A flat, acidic helix face poses an awkward chemical problem: its carboxylates need polar partners to replace the water they lose, while the small hydrophobic residues between them offer little to grip. The site here, on the putative catalytic core of a MazG NTP pyrophosphohydrolase from Mycobacterium dioxanotrophicus, is largely such a surface, bordered by a loop.

Target: MDQENTMKDWEQPYTDAANEILREAESARAKFAPFNSSHEGYAVIAEELDELWDDVKGNDVPHAIEEAVQVGAMALRFIADMRAKYGRLSDGALARIAREAEADR

Starting nanobody: DVQLVESGGGLVQPGGSLRLSCAASESNISGYYWAWYRQGPGEQRELVAVIMRSGPTIYADSVKGRFTISRDNAKNMVYLLMSNLRPEDTAVYYCNRLSRGPWGQGTQVTVSS

Predicted starting complex, target first:
Amino acid sequence: MDQENTMKDWEQPYTDAANEILREAESARAKFAPFNSSHEGYAVIAEELDELWDDVKGNDVPHAIEEAVQVGAMALRFIADMRAKYGRLSDGALARIAREAEADR
Amino acid sequence: DVQLVESGGGLVQPGGSLRLSCAASESNISGYYWAWYRQGPGEQRELVAVIMRSGPTIYADSVKGRFTISRDNAKNMVYLLMSNLRPEDTAVYYCNRLSRGPWGQGTQVTVSS
Repeated sequence: MDQENTMKDWEQPYTDAANEILREAESARAKFAPFNSSHEGYAVIAEELDELWDDVKGNDVPHAIEEAVQVGAMALRFIADMRAKYGRLSDGALARIAREAEADR
Repeated sequence: DVQLVESGGGLVQPGGSLRLSCAASESNISGYYWAWYRQGPGEQRELVAVIMRSGPTIYADSVKGRFTISRDNAKNMVYLLMSNLRPEDTAVYYCNRLSRGPWGQGTQVTVSS
């Protein structure tokens, strides 16, 4: 075994959960368009959180874990989709500011 | 599968009002979030309003204070009351369960002076 690939015991369960969240986010994105507003992304996360709470109330830990993956996946989509949308808006705002600055020379 | 029929659109002058309706084939709409979306000419479909299963509502900034989403669980109907309409509200309006497709045909709203 090479020393370059040493992983601490606690890191693997976190890595596994992160990969599951990513796969679920990719699956959702393949089925659905990106979030088109922060209001939409928030509502989707809130709905998944309500479903997580239903499982927790019922002491259904296996389904609660599955629903927690959904919450994480929708949050991942929120970050990615809002950054893409916000970046395009910020680029437009920066371009307008640059044109205005050029005009003031 | 849920089938969705939107209705109530039409041509209206700026400042006018319309009430959109969504008939859902699902027998119990109260367990889900419901949403209205709209798609203008050359634009992507965007969220307009959501009603959460417990009753709270969420609105896009562009329509807040002018539009009201509601539902009638006994009739399996979701509504969008639109008031003080503006030309930029011109779009095809769709209802949907927030997390699910498929989409219905939508109902056209045209605001023209």

Residues are numbered sequentially along each chain, without an antibody scheme. All structures are modelled, and each effect comes from comparing predicted interfaces rather than from measurement.

Initially, the binder's Tyr33 and Arg53 engage target Asp50, while its Leu47, Val50, Ile58 and Leu98 cover the stretch from His39 to Val44. Each trial mutates the best design so far, called the baseline.

When Ile58Val and Arg100Phe are introduced together, predicted binding is greatly weakened. Binder Ile58, in CDR2, rests against target His39, Tyr42 and Ala43, while Arg100, in CDR3, only grazes Phe32. The variant has no reliable pose, and the two effects cannot be separated.

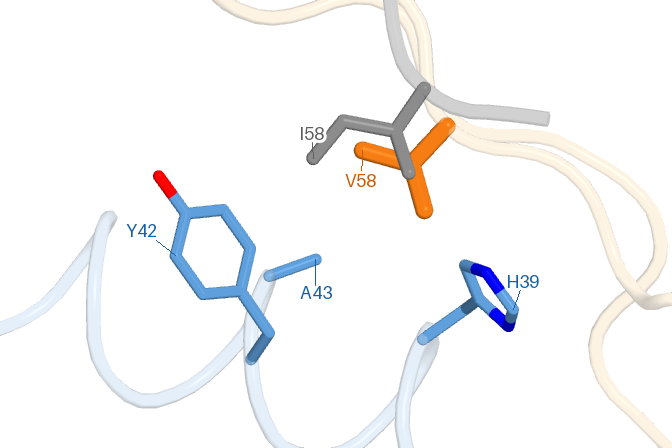
Ile58Val beside target His39, Tyr42 and Ala43, with the old side chain gray, the new one orange and target residues blue. Only one of the repeated predictions is pictured each time, with dashes for its possible hydrogen bonds; the text goes by what most predictions agree on, which may be fewer bonds.

Of the baseline and the Leu98Thr variant, the better predicted binder is the baseline, by far. Leu98, in CDR3, covers target Ala43 and Val44. Threonine is shorter and more polar, so it probably covers this patch poorly, and the model cannot place the variant confidently.

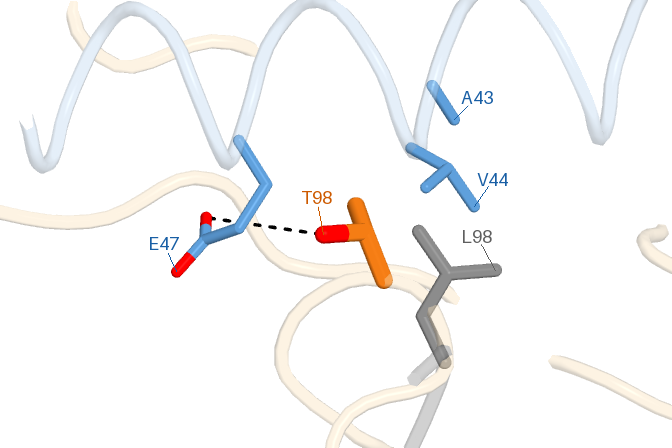
Leu98Thr with target Ala43, Val44 and Glu47.

Tyr33Lys is expected to weaken the complex severely. In CDR1, Tyr33 lies against target Ala46, Glu47 and Asp50 and hydrogen-bonds to the Ala46 backbone and Asp50; its own backbone bonds to Glu47. Lysine suits the local charge, yet no dependable pose emerges, suggesting that charge cannot substitute for the ring and hydroxyl.

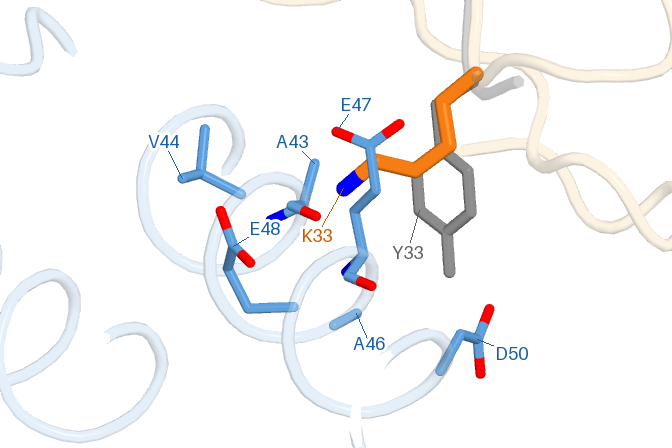
Tyr33Lys overlaid on the earlier pose, near target Ala46, Glu47 and Asp50.

For Met52Gln with Arg100Phe, predicted binding is steady. Binder residue 52, in CDR2, loses its faint contact with target Tyr42 and Ala46, while Phe100 brushes Phe32 as arginine does. Framework Gln44 gains a hydrogen bond to target Asn36, but the baseline stays.

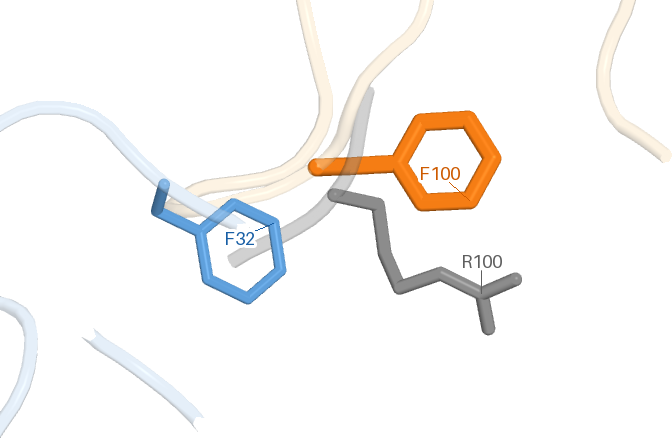
Arg100Phe beside target Phe32.

Tyr33His seems to hurt binding badly in the model, leaving the pose uncertain. Histidine keeps an aromatic ring but is shorter, and plausibly cannot reach the target's Ala46 backbone and Asp50 as the tyrosine hydroxyl does.

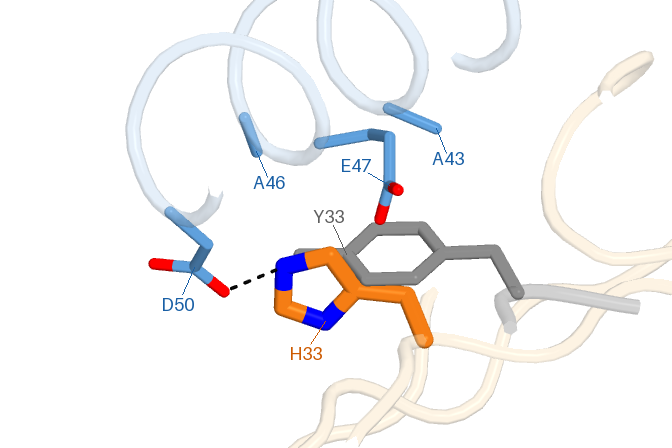
Tyr33His with target Ala46, Glu47 and Asp50.

When Met52Gln and Ser99Asn are introduced, predicted binding improves, and the pair enters the baseline. Gln52 skims target Tyr42 but no longer Ala46; Asn99, in CDR3, skims Phe32 but drops serine's light touch on Glu47. These contacts do not explain the gain, and neither mutation can claim it alone.

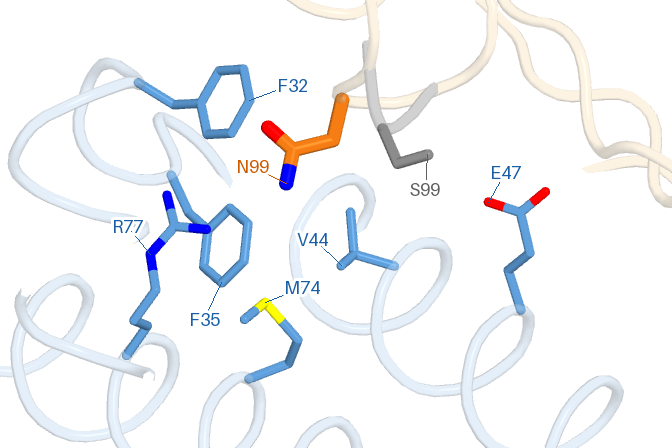
Ser99Asn among target Phe32, Val44, Glu47 and Arg77.

Between the new baseline and a variant with Arg53Asn and Tyr59Asn, the prediction prefers the baseline. Binder Arg53, in CDR2, forms salt bridges with target Asp50 and Asp54 and hydrogen-bonds to the Asp50 backbone, whereas the short, neutral asparagine hardly reaches Asp50. Residue 59 now only grazes His39 in either form, so the lost salt bridges are the likelier cause, though this is not isolated.

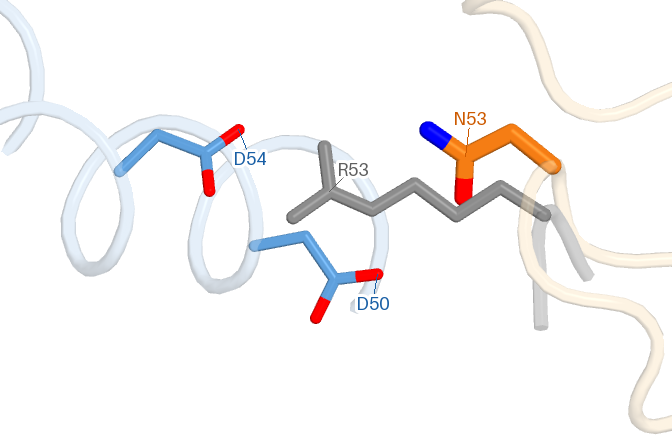
Arg53Asn facing target Asp50 and Asp54.

Asn99Leu is expected to weaken the complex. Binder Asn99 makes only glancing contact with target Phe32, yet with leucine the pose becomes unreliable. The contacts offer little explanation, though a small polar side chain may suit this spot better than a hydrophobic one.

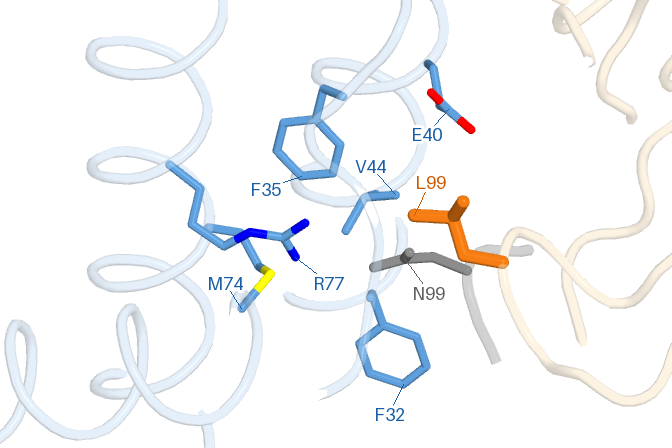
Asn99Leu near target Phe32, Phe35, Val44 and Arg77.

For Leu98Tyr, predicted binding is much lower, with no convincing pose. A large ring may not fit where the binder's leucine meets target Ala43 and Val44. Together with the threonine result, this suggests a need for both moderate size and hydrophobicity.

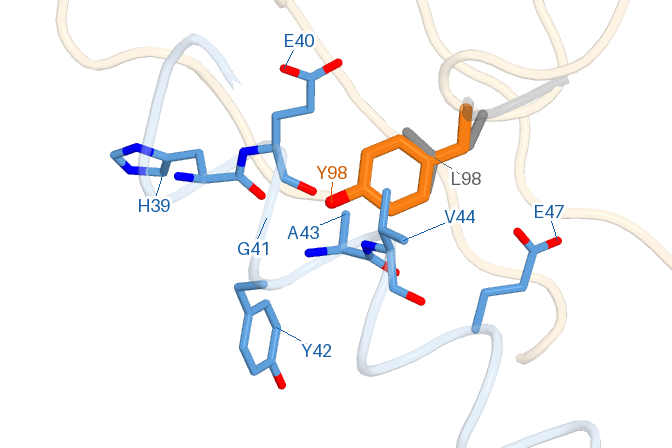
Leu98Tyr superimposed on the earlier pose, by target Ala43 and Val44.

The pairing of Tyr33Trp and Arg100Lys appears very damaging to modelled binding, and no trustworthy pose remains. Tryptophan is bulkier than Tyr33 and lacks its hydroxyl. Lysine keeps the charge of Arg100, which in this baseline forms a salt bridge with target Glu48. Earlier trials cast suspicion on position 33, without proving it responsible.

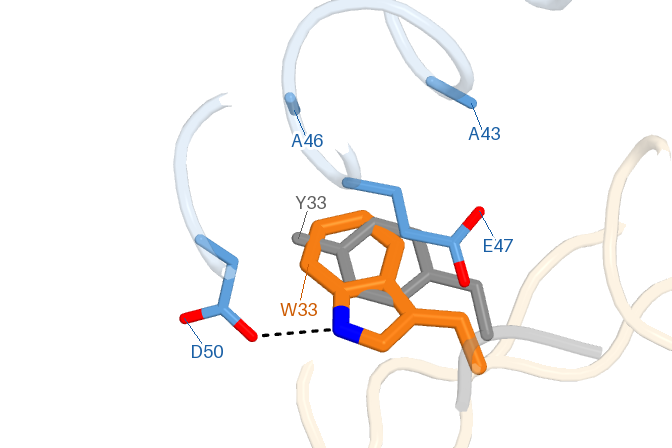
Tyr33Trp with target Ala46, Glu47 and Asp50.

When Tyr33Lys and Leu98Gln are introduced, predicted binding falls sharply and the model finds no settled arrangement. Flexible polar chains replace both the ring against target Ala46 and Glu47 and the hydrophobic cover on Ala43 and Val44. Tyr33Lys is already damaging alone, so this says little about glutamine.

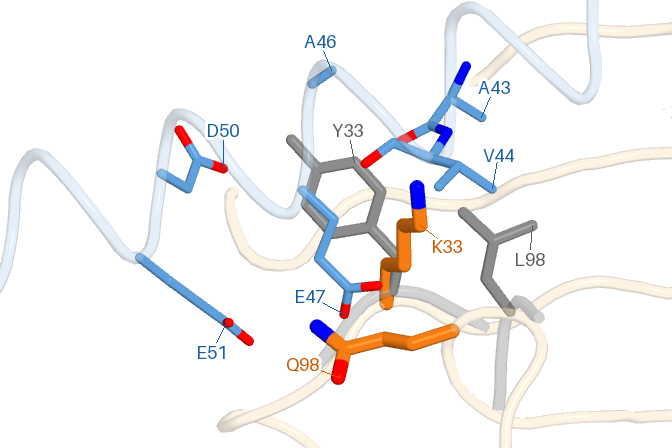
Tyr33Lys and Leu98Gln laid onto the earlier pose, near target Ala43, Val44, Glu47 and Asp50.

Of the baseline and the variant with Arg100Phe alone, the better predicted binder is the variant, which becomes the baseline. The salt bridge to target Glu48 disappears, and Phe100 merely brushes Phe32. Binder Asn99, however, now settles against Phe32 and hydrogen-bonds to Arg77, while Gln44 takes over from the Arg45 backbone in bonding to target Asn36. The benefit therefore looks indirect, and may depend on Asn99, which both earlier Arg100Phe variants lack.

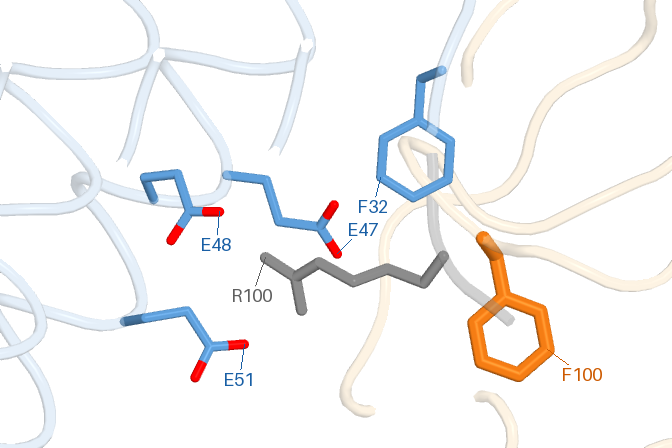
Arg100Phe with target Phe32 and Glu48.

Gly101Asn is expected to strengthen the complex, and it is carried forward. Glycine at this CDR3 position scarcely meets target Phe32. Asparagine lies against that ring and hydrogen-bonds to the Lys31 backbone, probably securing this edge of the site. Framework Tyr37 also gains packing against target Glu40.

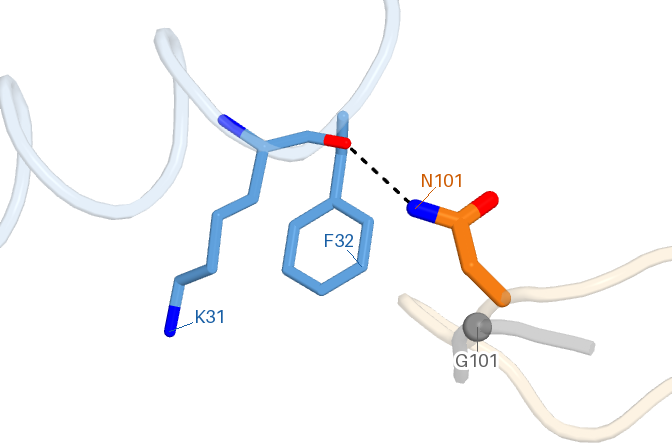
Gly101Asn beside target Lys31 and Phe32.

For Leu98Tyr with Asn99Ser, predicted binding is far lower and the pose is unresolved. Tyrosine again replaces the leucine over target Ala43 and Val44. Serine removes the amide of Asn99, which now contacts Phe32 and Val44 and bonds to Arg77. Leu98Tyr is harmful alone, so serine's share is unknown.

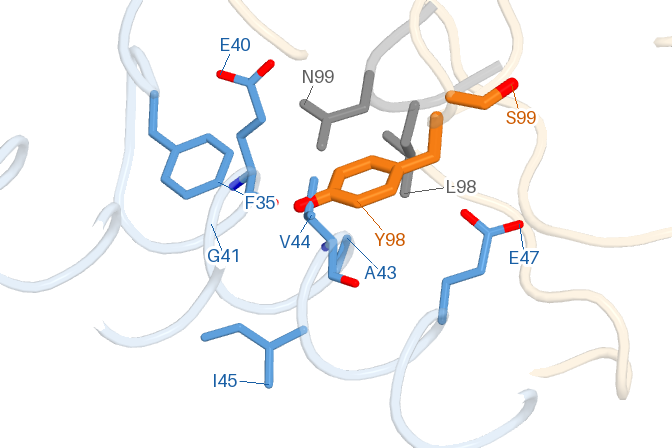
Leu98Tyr and Asn99Ser overlaid on the earlier pose, near target Ala43, Val44 and Glu47.

Gly31Ser with Ile58Asp seems not to matter for predicted binding, and the baseline stays. Binder residue 31, in CDR1, makes no lasting contact in either form. Asp58 trades isoleucine's packing on target His39, Tyr42 and Ala43 for a hydrogen bond to His39, while Tyr33 gains contact with Ala43. These changes may balance, so the earlier Ile58Val result need not mean that position 58 requires a large hydrophobe.

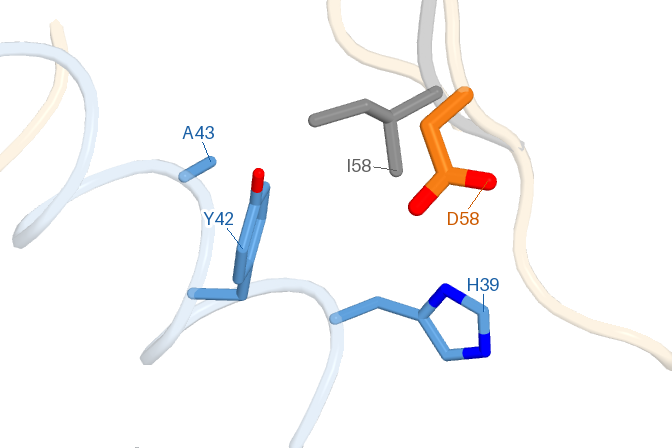
Ile58Asp with target His39, Tyr42 and Ala43.

When Gly31Tyr is introduced, predicted binding is essentially unchanged, and the mutation is not kept. Even this large ring makes no consistent contact, suggesting that binder position 31 lies outside the interface.

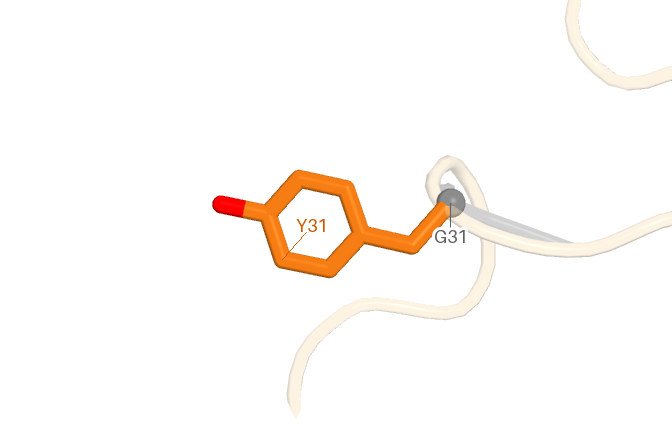
Gly31Tyr, with no target residue close enough to be drawn.

The best design carries Met52Gln, Ser99Asn, Arg100Phe and Gly101Asn. It is predicted to bind far better than the starting nanobody, although its modelled interface is only moderately confident.

Final nanobody: DVQLVESGGGLVQPGGSLRLSCAASESNISGYYWAWYRQGPGEQRELVAVIQRSGPTIYADSVKGRFTISRDNAKNMVYLLMSNLRPEDTAVYYCNRLNFNPWGQGTQVTVSS

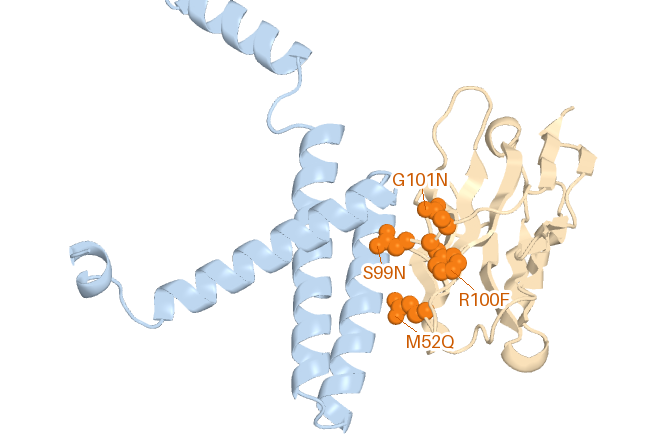
The final complex, with the target pale blue, the binder pale orange and the mutated side chains as orange spheres.

Against this target, the predictions favor a binder with tyrosine at 33, combining packing with hydrogen bonds around target Ala46 and Asp50, and leucine at 98 over Ala43 and Val44. They probably favor arginine at 53 as well, pairing with Asp50 and Asp54. Around target Phe32, they favor small amides at binder positions 99 and 101, bonding to Arg77 and the Lys31 backbone, with phenylalanine between them. Position 31 appears permissive, and 58 may accept either packing or a hydrogen bond. The predictions argue against replacing Tyr33, putting a small polar or bulky aromatic residue at 98, placing leucine at 99, or assuming that every positive charge helps on an acidic surface.